Scientist: The target is a bacterial protein of the DUF3830 family, possibly just one domain of it, and the binder is an 88-residue minibinder. These are the sequences we start from.
Target: MSVTRRKIKLTYVNTGESVIAEMLDDEAPNVCKHIWENLPIEGKTIHGMYSGAEVFVMLDNPQPMPAENMAQLPLPGELLFFYDGSSGVAGAKKPVAELVLVYGRGVVLRAHEGVPTHCSLFARIPGDWKYDWVDFAKACRRSRWEGPQVLRVERAD
Starting binder: MSEPQRIHAVLKKNLRIIAEEYPGDLTEEQKEVVARAQEAAAKKKDKVDEHAERIKAAHALAYQVYEGLAKHRDVSLEKLEKVLSELQ

Structure prediction before any mutation:
């Protein structure tokens, strides 16, 4: 029996760029289960102000998750889950949760006012952002300079 | 289209999103600031390259407002208003 990972598809709905990512169920089991059970997710992208090549979508029903596979310095192609239950780290008036996507090098995950933070790494886009999913990476960058993009995340297995 | 022209289009789009998708999160005074910002941005359509630095600054500030509203933060429009008033 081969070992397989569940797959998700990320698509920029209006322009068509898409990638497949692999869920890291063995490393972030509760986060992966939570995300999978709430797919599809569709939202407008927001580009990180302080963190580098990072985009995120806000999740509709923020729920706390155990800290699993935490990272502060993610690599290109990594997807992460952020949650703050209004402790003030996010600067929000109510609980927030984010699906975070890293599409380039040099990212430091940051919360409100640029303070470094950690997120649960739960999925990965295979390949190299500069060669294998260049168009998708460029689509992520459009959020900064061309306005919000509509990103859809759905089961692909 | 030049980079300042592209940024100007995004500025107008983000101001529209702020006004149309988040009106319940703005005070009446803030709504008036957004409306004046939209008017100021629209008036500079033919002079975007001449005002490139101010348009870039306004874009960054409008984006901060959009991000703050999307993340359920209190936002301040003081800096955006100042930069956009200098475009008029």
């Amino acid at each position: 029996m081969s070992v397989t990972r569940r797959k998700i598809k990320l698509t920029y709905v209006n322009t068509g760029e898409s990638v497949i990512a692999e869920m890291l169920d063995d490393e972030a089991p509760n986060v992966c289960k939570h995300i999978w059970e709430n797919l599809p997710i569709e939202g407008k992208t927001i580009h990180g102000m302080y963190s580098g090549a990072e985009v995120f979508v806000m999740l509709d029903n923020p729920q706390p998750m155990p800290a699993e596979n935490m990272a502060q310095l993610p690599l290109p192609g990594e997807l992460l889950f952020f949650y703050d239950g209004s402790s003030g780290v996010a600067g929000a008036k109510k609980p927030v949760a984010e699906l975070v996507l890293v599409y380039g090098r040099g990212v430091v995950l940051r919360a409100h006012e640029g303070v470094p933070t950690h997120c649960s790494l739960f999925a990965r886009i295979p390949g190299d952002w500069k060669y294998d999913w260049v168009d998708f990476a460029k689509a992520c960058r459009r959020s900064r300079w061309e306005g919000p993009q509509v990103l859809r995340v759905e089961r692909a297995d | 289209m030049s980079e300042p022209q592209r940024i100007h289009a995004v500025l107008k789009k983000n101001l529209r999103i702020i006004a149309e998708e988040y009106p319940g999160d703005l005070t009446e005074e803030q709504k008036e600031v957004v409306a004046r910002a939209q008017e100021a941005a629209a008036k500079k359509k033919d002079k975007v390259d001449e005002h490139a630095e101010r348009i870039k600054a306004a874009h960054a500030l409008a984006y901060q407002v959009y991000e703050g509203l999307a993340k359920h933060r209190d936002v301040s429009l003081e800096k955006l208003e100042k930069v956009l008033s200098e475009l008029q």
What does the site look like?

Colleague: It is a mixed surface. On the target, a loop from I46 to Y50 lies near strand residues F56, M58, E98 and H112, a second loop runs from A90 to K94, and a helix offers R144, W145 and E146. The starting binder is modelled as meeting it with helix 1, helix 3 and the loop that follows helix 3. Everything here, poses and outcomes alike, is a structure model's prediction that no experiment has checked.

Scientist: Take I7V/I17M/Y63R/Y66V first. On helix 1, I7 packs against the target's W145 and I17 against P148. On helix 3, Y63 covers I46, H47 and M49 and its side chain hydrogen-bonds to H47's backbone, while Y66 sits on I46 and P148. Does this mutant still hold onto the target as well as before?

Colleague: No, it is predicted to hold on less well, so the template stays. The model settles on no clear pose for the new side chains. Losing two aromatic rings at once probably hurts, but the four changes can't be separated.

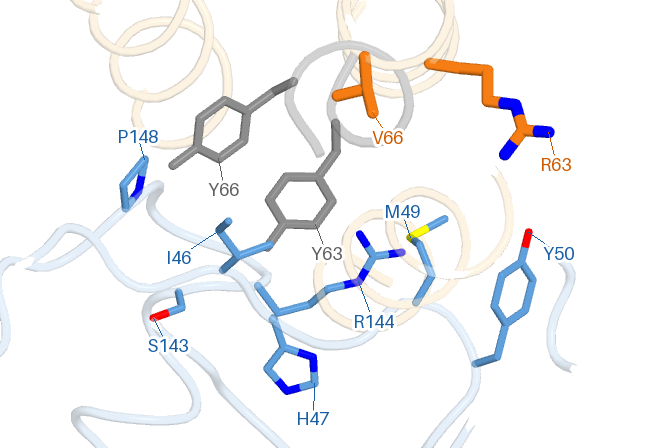
Y63R and Y66V laid onto the earlier design's pose, with the old side chains in gray, the new ones in orange and target residues I46, H47, M49, Y50, S143, R144 and P148 in blue. Each close-up shows one of several predicted models, with close polar atoms joined by dashes; the discussion ignores those that don't recur across predictions.

Scientist: Now the loop after helix 3. R73 hydrogen-bonds through its side chain to A90's backbone and to H112, and packs on G91 and H112. Were the binder to carry R73W, how would it fare against the template?

Colleague: Likely worse, by the prediction, and the change is dropped. W73 has no reliable pose. Its bulky, mostly nonpolar side chain is probably a poor substitute in contacts that were largely polar.

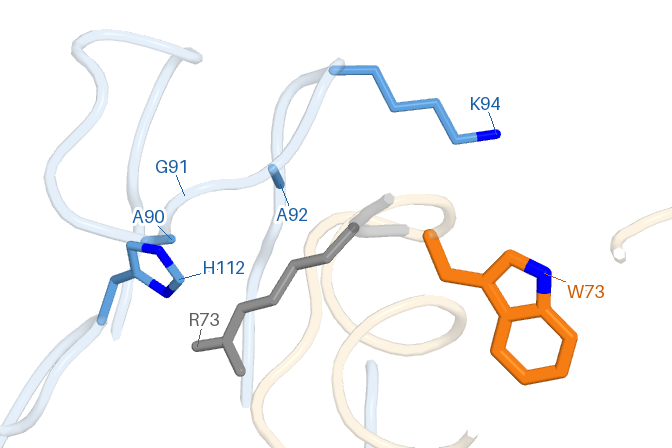
R73W laid onto the earlier design's pose, beside target residues A90, G91, A92, K94 and H112.

Scientist: And R73N, which gives up the same R73 contacts but keeps a polar side chain? Does predicted binding rise?

Colleague: No, it is predicted to fall, and R73 stays. The model can't place N73 with confidence, so the contacts don't explain the result.

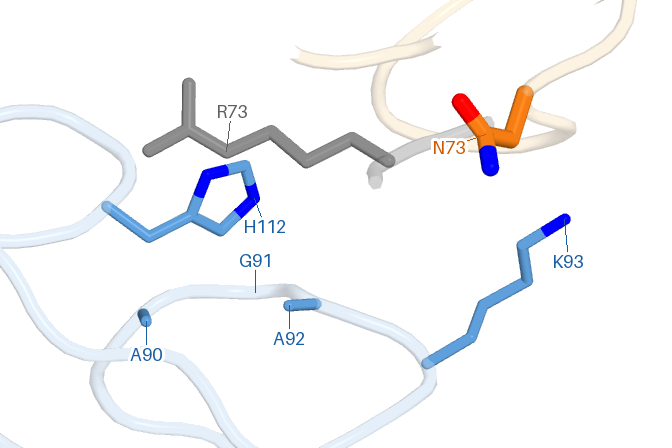
R73N laid onto the earlier design's pose, beside target residues A90, G91, A92, K93 and H112.

Scientist: Next, K13R/E21I/H59R/E67R. On helix 1, K13 only grazes E146 and P148, and E21 forms a salt bridge with the target's K44. On helix 3, H59 brushes R144 and W145, and E67 packs on I46. Does the binder attach better than before?

Colleague: No, it is expected to attach less well, and the template is unchanged. None of the new side chains has a dependable pose. The set removes two acids, one of them paired with K44, and puts a positive charge near R144. That may explain the drop, though no single change can be blamed.

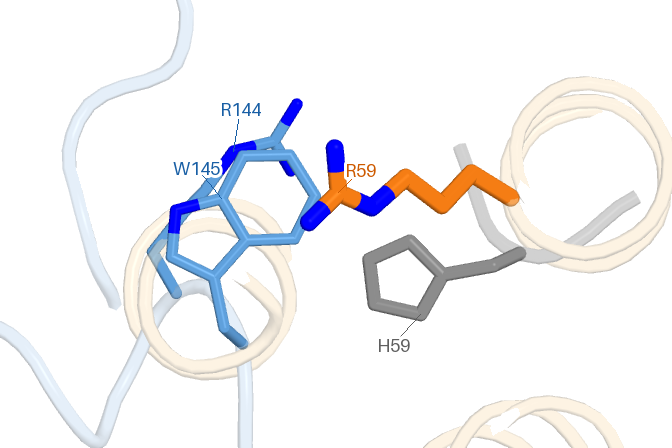
H59R laid onto the earlier design's pose, beside target residues R144 and W145.

Scientist: What about H72Q alone? H72 is in the loop, sharing a backbone-to-backbone hydrogen bond with K93 and packing on K94. Does the mutant hold on as well?

Colleague: No, less well, according to the prediction, so H72 remains. Q72's pose is uncertain, and the contacts offer no explanation.

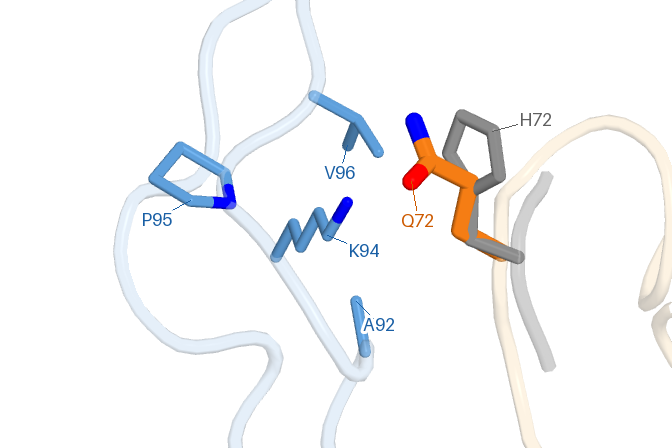
H72Q beside target residues A92, K94, P95 and V96.

Scientist: Then P23A/G24D/K71N/H72G. P23 and G24 sit in the loop after helix 1, without steady target contact. K71, at the end of helix 3, packs on F56 and M58 and pairs with E98. H72 is as before. How would this one fare?

Colleague: Likely on par with the template, as predicted, and it isn't carried forward. N71 keeps only F56, while G72 keeps the backbone bond to K93 but loses K94. A23 and D24 still touch nothing steadily. Elsewhere, Y66 leaves P148, Y63 gains R144, and E67 moves from I46 to G48, with a side-chain hydrogen bond to M49's backbone. Those gains may offset the lost charge pair.

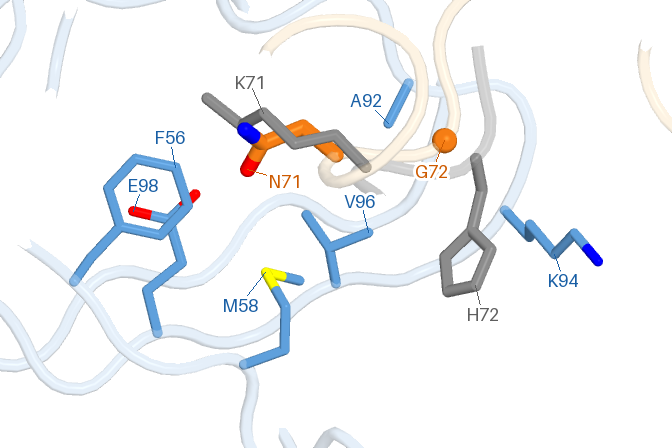
K71N and H72G beside target residues F56, M58, A92, K94, V96 and E98.

Scientist: Determine whether binding rises after Y66W. Y66 packs on I46 and P148 from helix 3.

Colleague: The prediction is that it stays flat, so Y66 is kept. W66 isn't placed with confidence, but both residues are large aromatics, which may be why the swap is tolerated.

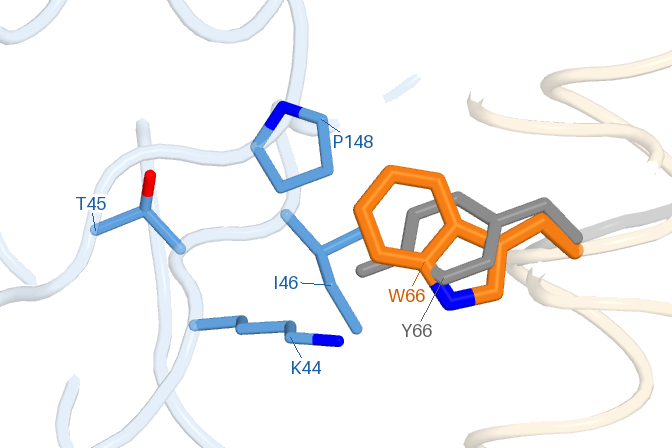
Y66W beside target residues K44, T45, I46 and P148.

Scientist: Could you say whether A60D/K71R/H72Q/E86L makes the binder attach better? A60, on helix 3, only grazes M49. K71 packs on F56 and M58 and pairs with E98, H72 has its backbone bond to K93 and its packing on K94, and E86, on helix 4, has no steady contact.

Colleague: Yes, far better, in the model's estimate, and all four changes enter the template. D60 packs on M49 and forms a salt bridge with R144. R71 keeps F56 and E98 but not M58. Q72 keeps the backbone bond and packs on K93, K94 and V96, while L86 still touches nothing steadily. The new pairing of opposite charges at D60 is a plausible contributor, but the four arrive together.

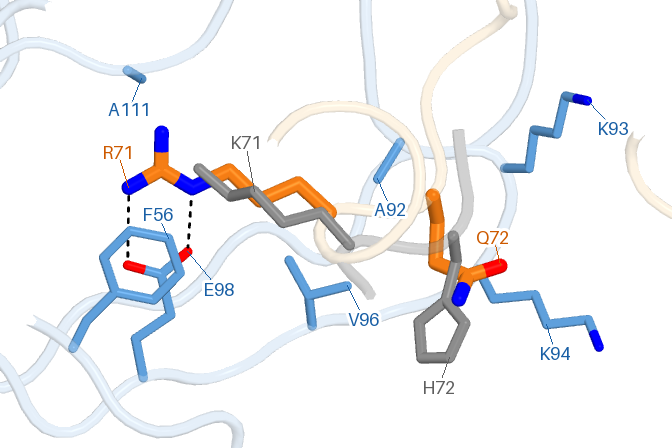
K71R and H72Q beside target residues F56, A92, K93, K94, V96, E98 and A111.

Scientist: On that new template, does R71K/Q72N/D74S/K79M hold on as well? R71 and Q72 have the contacts you just gave. D74, in the loop, skims K93, and K79, on helix 4, hydrogen-bonds to Y50 and pairs with E113.

Colleague: No, it is predicted to hold on far less well, and the template stands. None of the four has a trustworthy pose. M79 has no charge to offer E113, which probably costs something, though the other changes may share the blame.

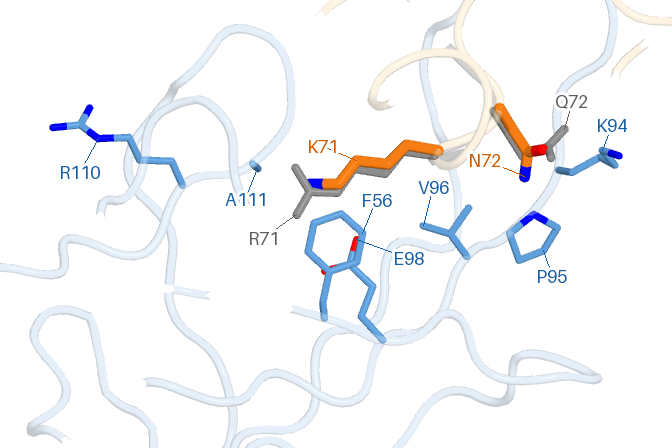
R71K and Q72N beside target residues F56, K94, P95, V96, E98, R110 and A111.

Scientist: How would E21Q/Y66M/R73M/D74S fare? E21 now merely skims K44, Y66 packs on I46, and D74 skims K93. R73 pairs with D84, hydrogen-bonds to H112 and packs on G91, A92 and H112.

Colleague: Likely far worse than the template, which is retained. The predicted poses of the new residues are all unclear. M73 can't replace R73's charge pairing or its hydrogen bond, a likely part of the loss, but the set doesn't isolate it.

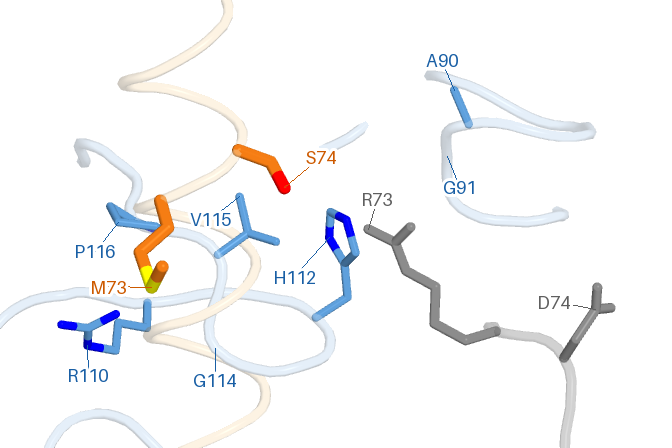
R73M and D74S laid onto the earlier design's pose, beside target residues A90, G91, R110, H112, G114, V115 and P116.

Scientist: Try R73N again, now on this template, where R73 has those same contacts. Does binding rise?

Colleague: Yes, it is predicted to rise, and N73 joins the template. The salt bridge with D84 goes, but N73's side chain hydrogen-bonds to the backbone of A90 and G91 and to H112, which it also packs on. A small polar side chain seems to suit this loop here. The same change lost on the starting design, and the contacts don't show why the two cases differ.

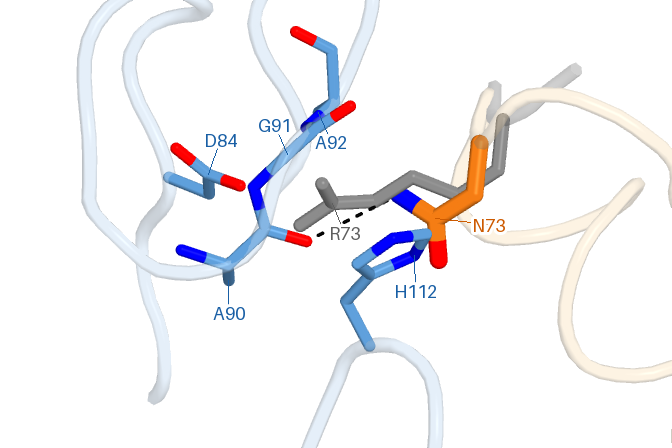
R73N beside target residues D84, A90, G91, A92 and H112.

Scientist: Does K13R/Y63L/Q64M/N73Q attach better? K13 has no steady contact now. Y63 packs on I46, H47, M49 and R144 and hydrogen-bonds to the backbone of H47 and S143. Q64 packs on M49 and Y50, and N73 is as you described.

Colleague: No, far less well, by prediction, and nothing is kept. L63 touches only M49 and R144, M64 only M49, and Q73 packs on G91 and H112 without hydrogen bonds. R13 just skims E146, G147 and P148. Y66 regains P148, but H59 loses R144, E67 loses Y50, and K79 loses its hydrogen bond to Y50. Leucine can't make Y63's hydrogen bonds, probably one cost among several.

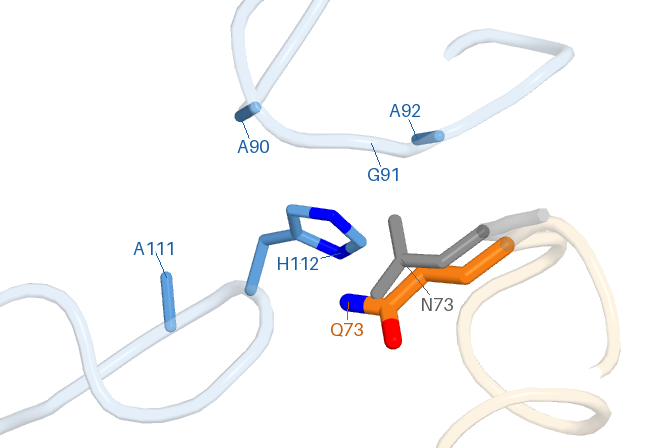
N73Q beside target residues A90, G91, A92, A111 and H112.

Scientist: Now K13E alone, at that helix 1 position without steady contact. Does the mutant hold on as well?

Colleague: Yes, and even better, the model predicts, so E13 enters the template. E13 has no steady contact either, so the interface doesn't explain the gain.

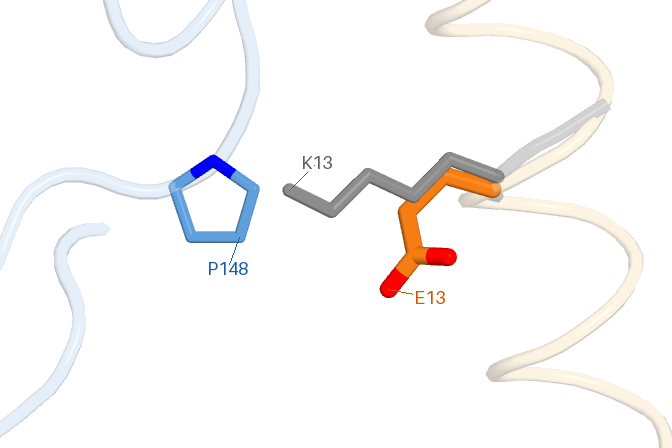
K13E beside target residue P148.

Scientist: How would Y63Q/Q64E/E67H/R71A fare? All four are on helix 3. Y63 packs on H47, M49 and R144 and keeps its two backbone hydrogen bonds, and Q64 touches M49 and Y50. E67 packs on G48, Y50 and F56 and bonds to M49's backbone, though it sits near the like-charged E54. R71 packs on F56 and pairs with E98.

Colleague: Likely far worse than the template, which doesn't change. The model finds no firm pose for any of the replacements. Losing the ring at 63 and the positive charge at 71 together is probably costly, but the shares can't be divided.

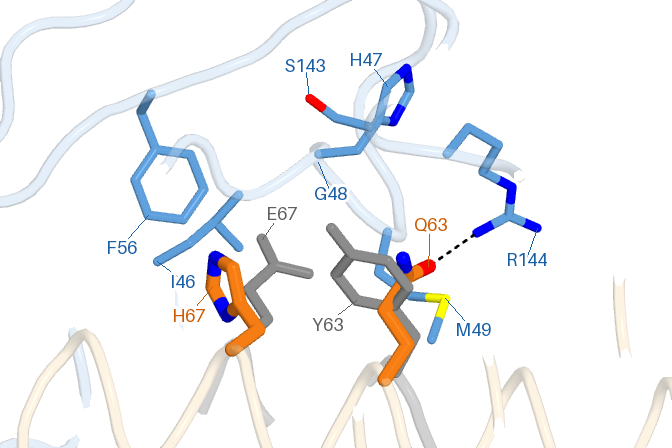
Y63Q and E67H beside target residues I46, H47, G48, M49, F56, S143 and R144.

Scientist: Does binding rise after K12A? K12 is on helix 1, with no steady contact.

Colleague: No, it is predicted to stay flat, and K12 is kept. A12 touches nothing steadily either. V10 no longer packs on G147, apparently at little cost.

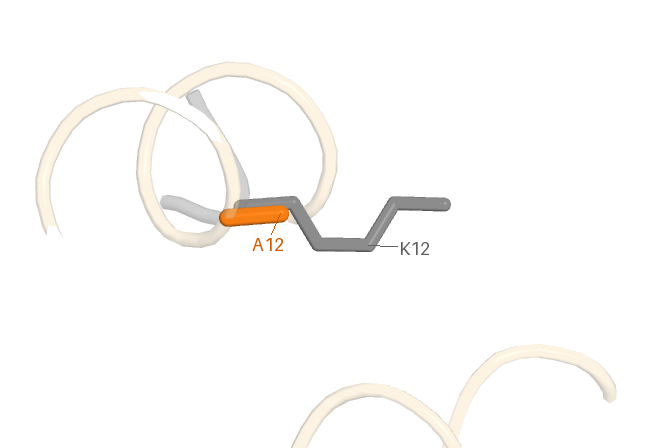
K12A, with no target residue close enough to be drawn.

Scientist: And R54K, on helix 3, also without steady contact? Does it attach better?

Colleague: No, about as before, by prediction, so R54 stays. K54 makes no steady contact, and the change preserves the positive charge, so a flat result is unsurprising.

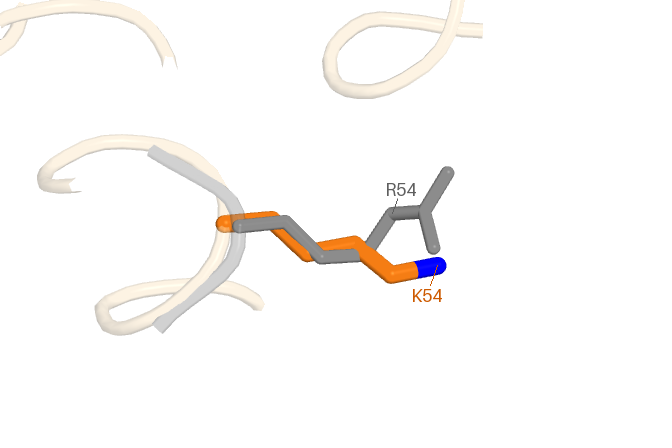
R54K, with no target residue close enough to be drawn.

Scientist: Does E21I/Y63F/Y66F/R71K hold on as well? E21 grazes K44, Y66 packs on I46, and Y63 and R71 keep the contacts you listed.

Colleague: No, far less well, according to the prediction, and the template is unchanged. The new side chains have no settled poses. F63 keeps the ring but can't make the hydrogen bonds to H47 and S143, a likely contributor among four changes.

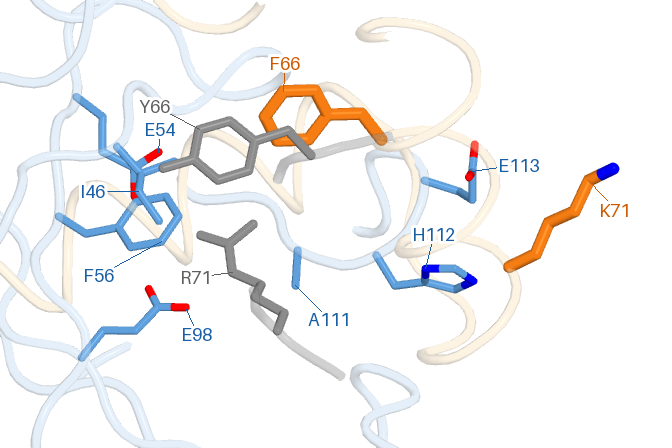
R71K and Y66F laid onto the earlier design's pose, beside target residues I46, E54, F56, E98, A111, H112 and E113.

Scientist: So which design comes out on top?

Colleague: The template with K13E, the best overall. It carries K13E/A60D/K71R/H72Q/R73N/E86L relative to the start and is predicted to bind far better than that design.
Best design: MSEPQRIHAVLKENLRIIAEEYPGDLTEEQKEVVARAQEAAAKKKDKVDEHAERIKAAHDLAYQVYEGLARQNDVSLEKLEKVLSLLQ

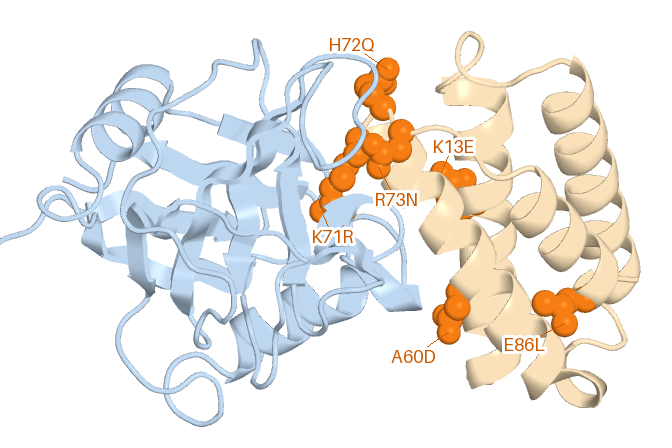
The whole final complex, with the target in pale blue, the binder in pale orange and the side chains that differ from the start as orange spheres.

Scientist: What does this target want from a binder, then?

Colleague: The predictions favor a helix 3 that carries most of the interface. Position 63 looks best as Y, with a ring over H47 and M49 and a hydroxyl for the backbone of H47 and S143. R, L, Q and F all lost there, though always alongside other changes. Position 66 favors a large aromatic: W matched Y, while V, M and F appeared only in losing sets. An acid at 60 can pair with R144, and E67 can reach M49's backbone. A positive charge at 71 suits E98, with R in the best design, although N was tolerated in one set.

In the loop, 72 supplies a backbone bond to K93, and its best side chain depends on context: Q lost alone but sits in the best design. At 73, N is favored in the improved template but not in the starting one, and W lost outright. On helix 4, K79 can pair with E113. On helix 1, I7 offers a greasy contact to W145, and E is favored at 13 for reasons the contacts don't show.

What to avoid, on these predictions, is trading the polar or charged groups at 73 and 79 for M, or stripping several helix 3 contacts at once. Positions 12 and 54, away from the target, leave more freedom.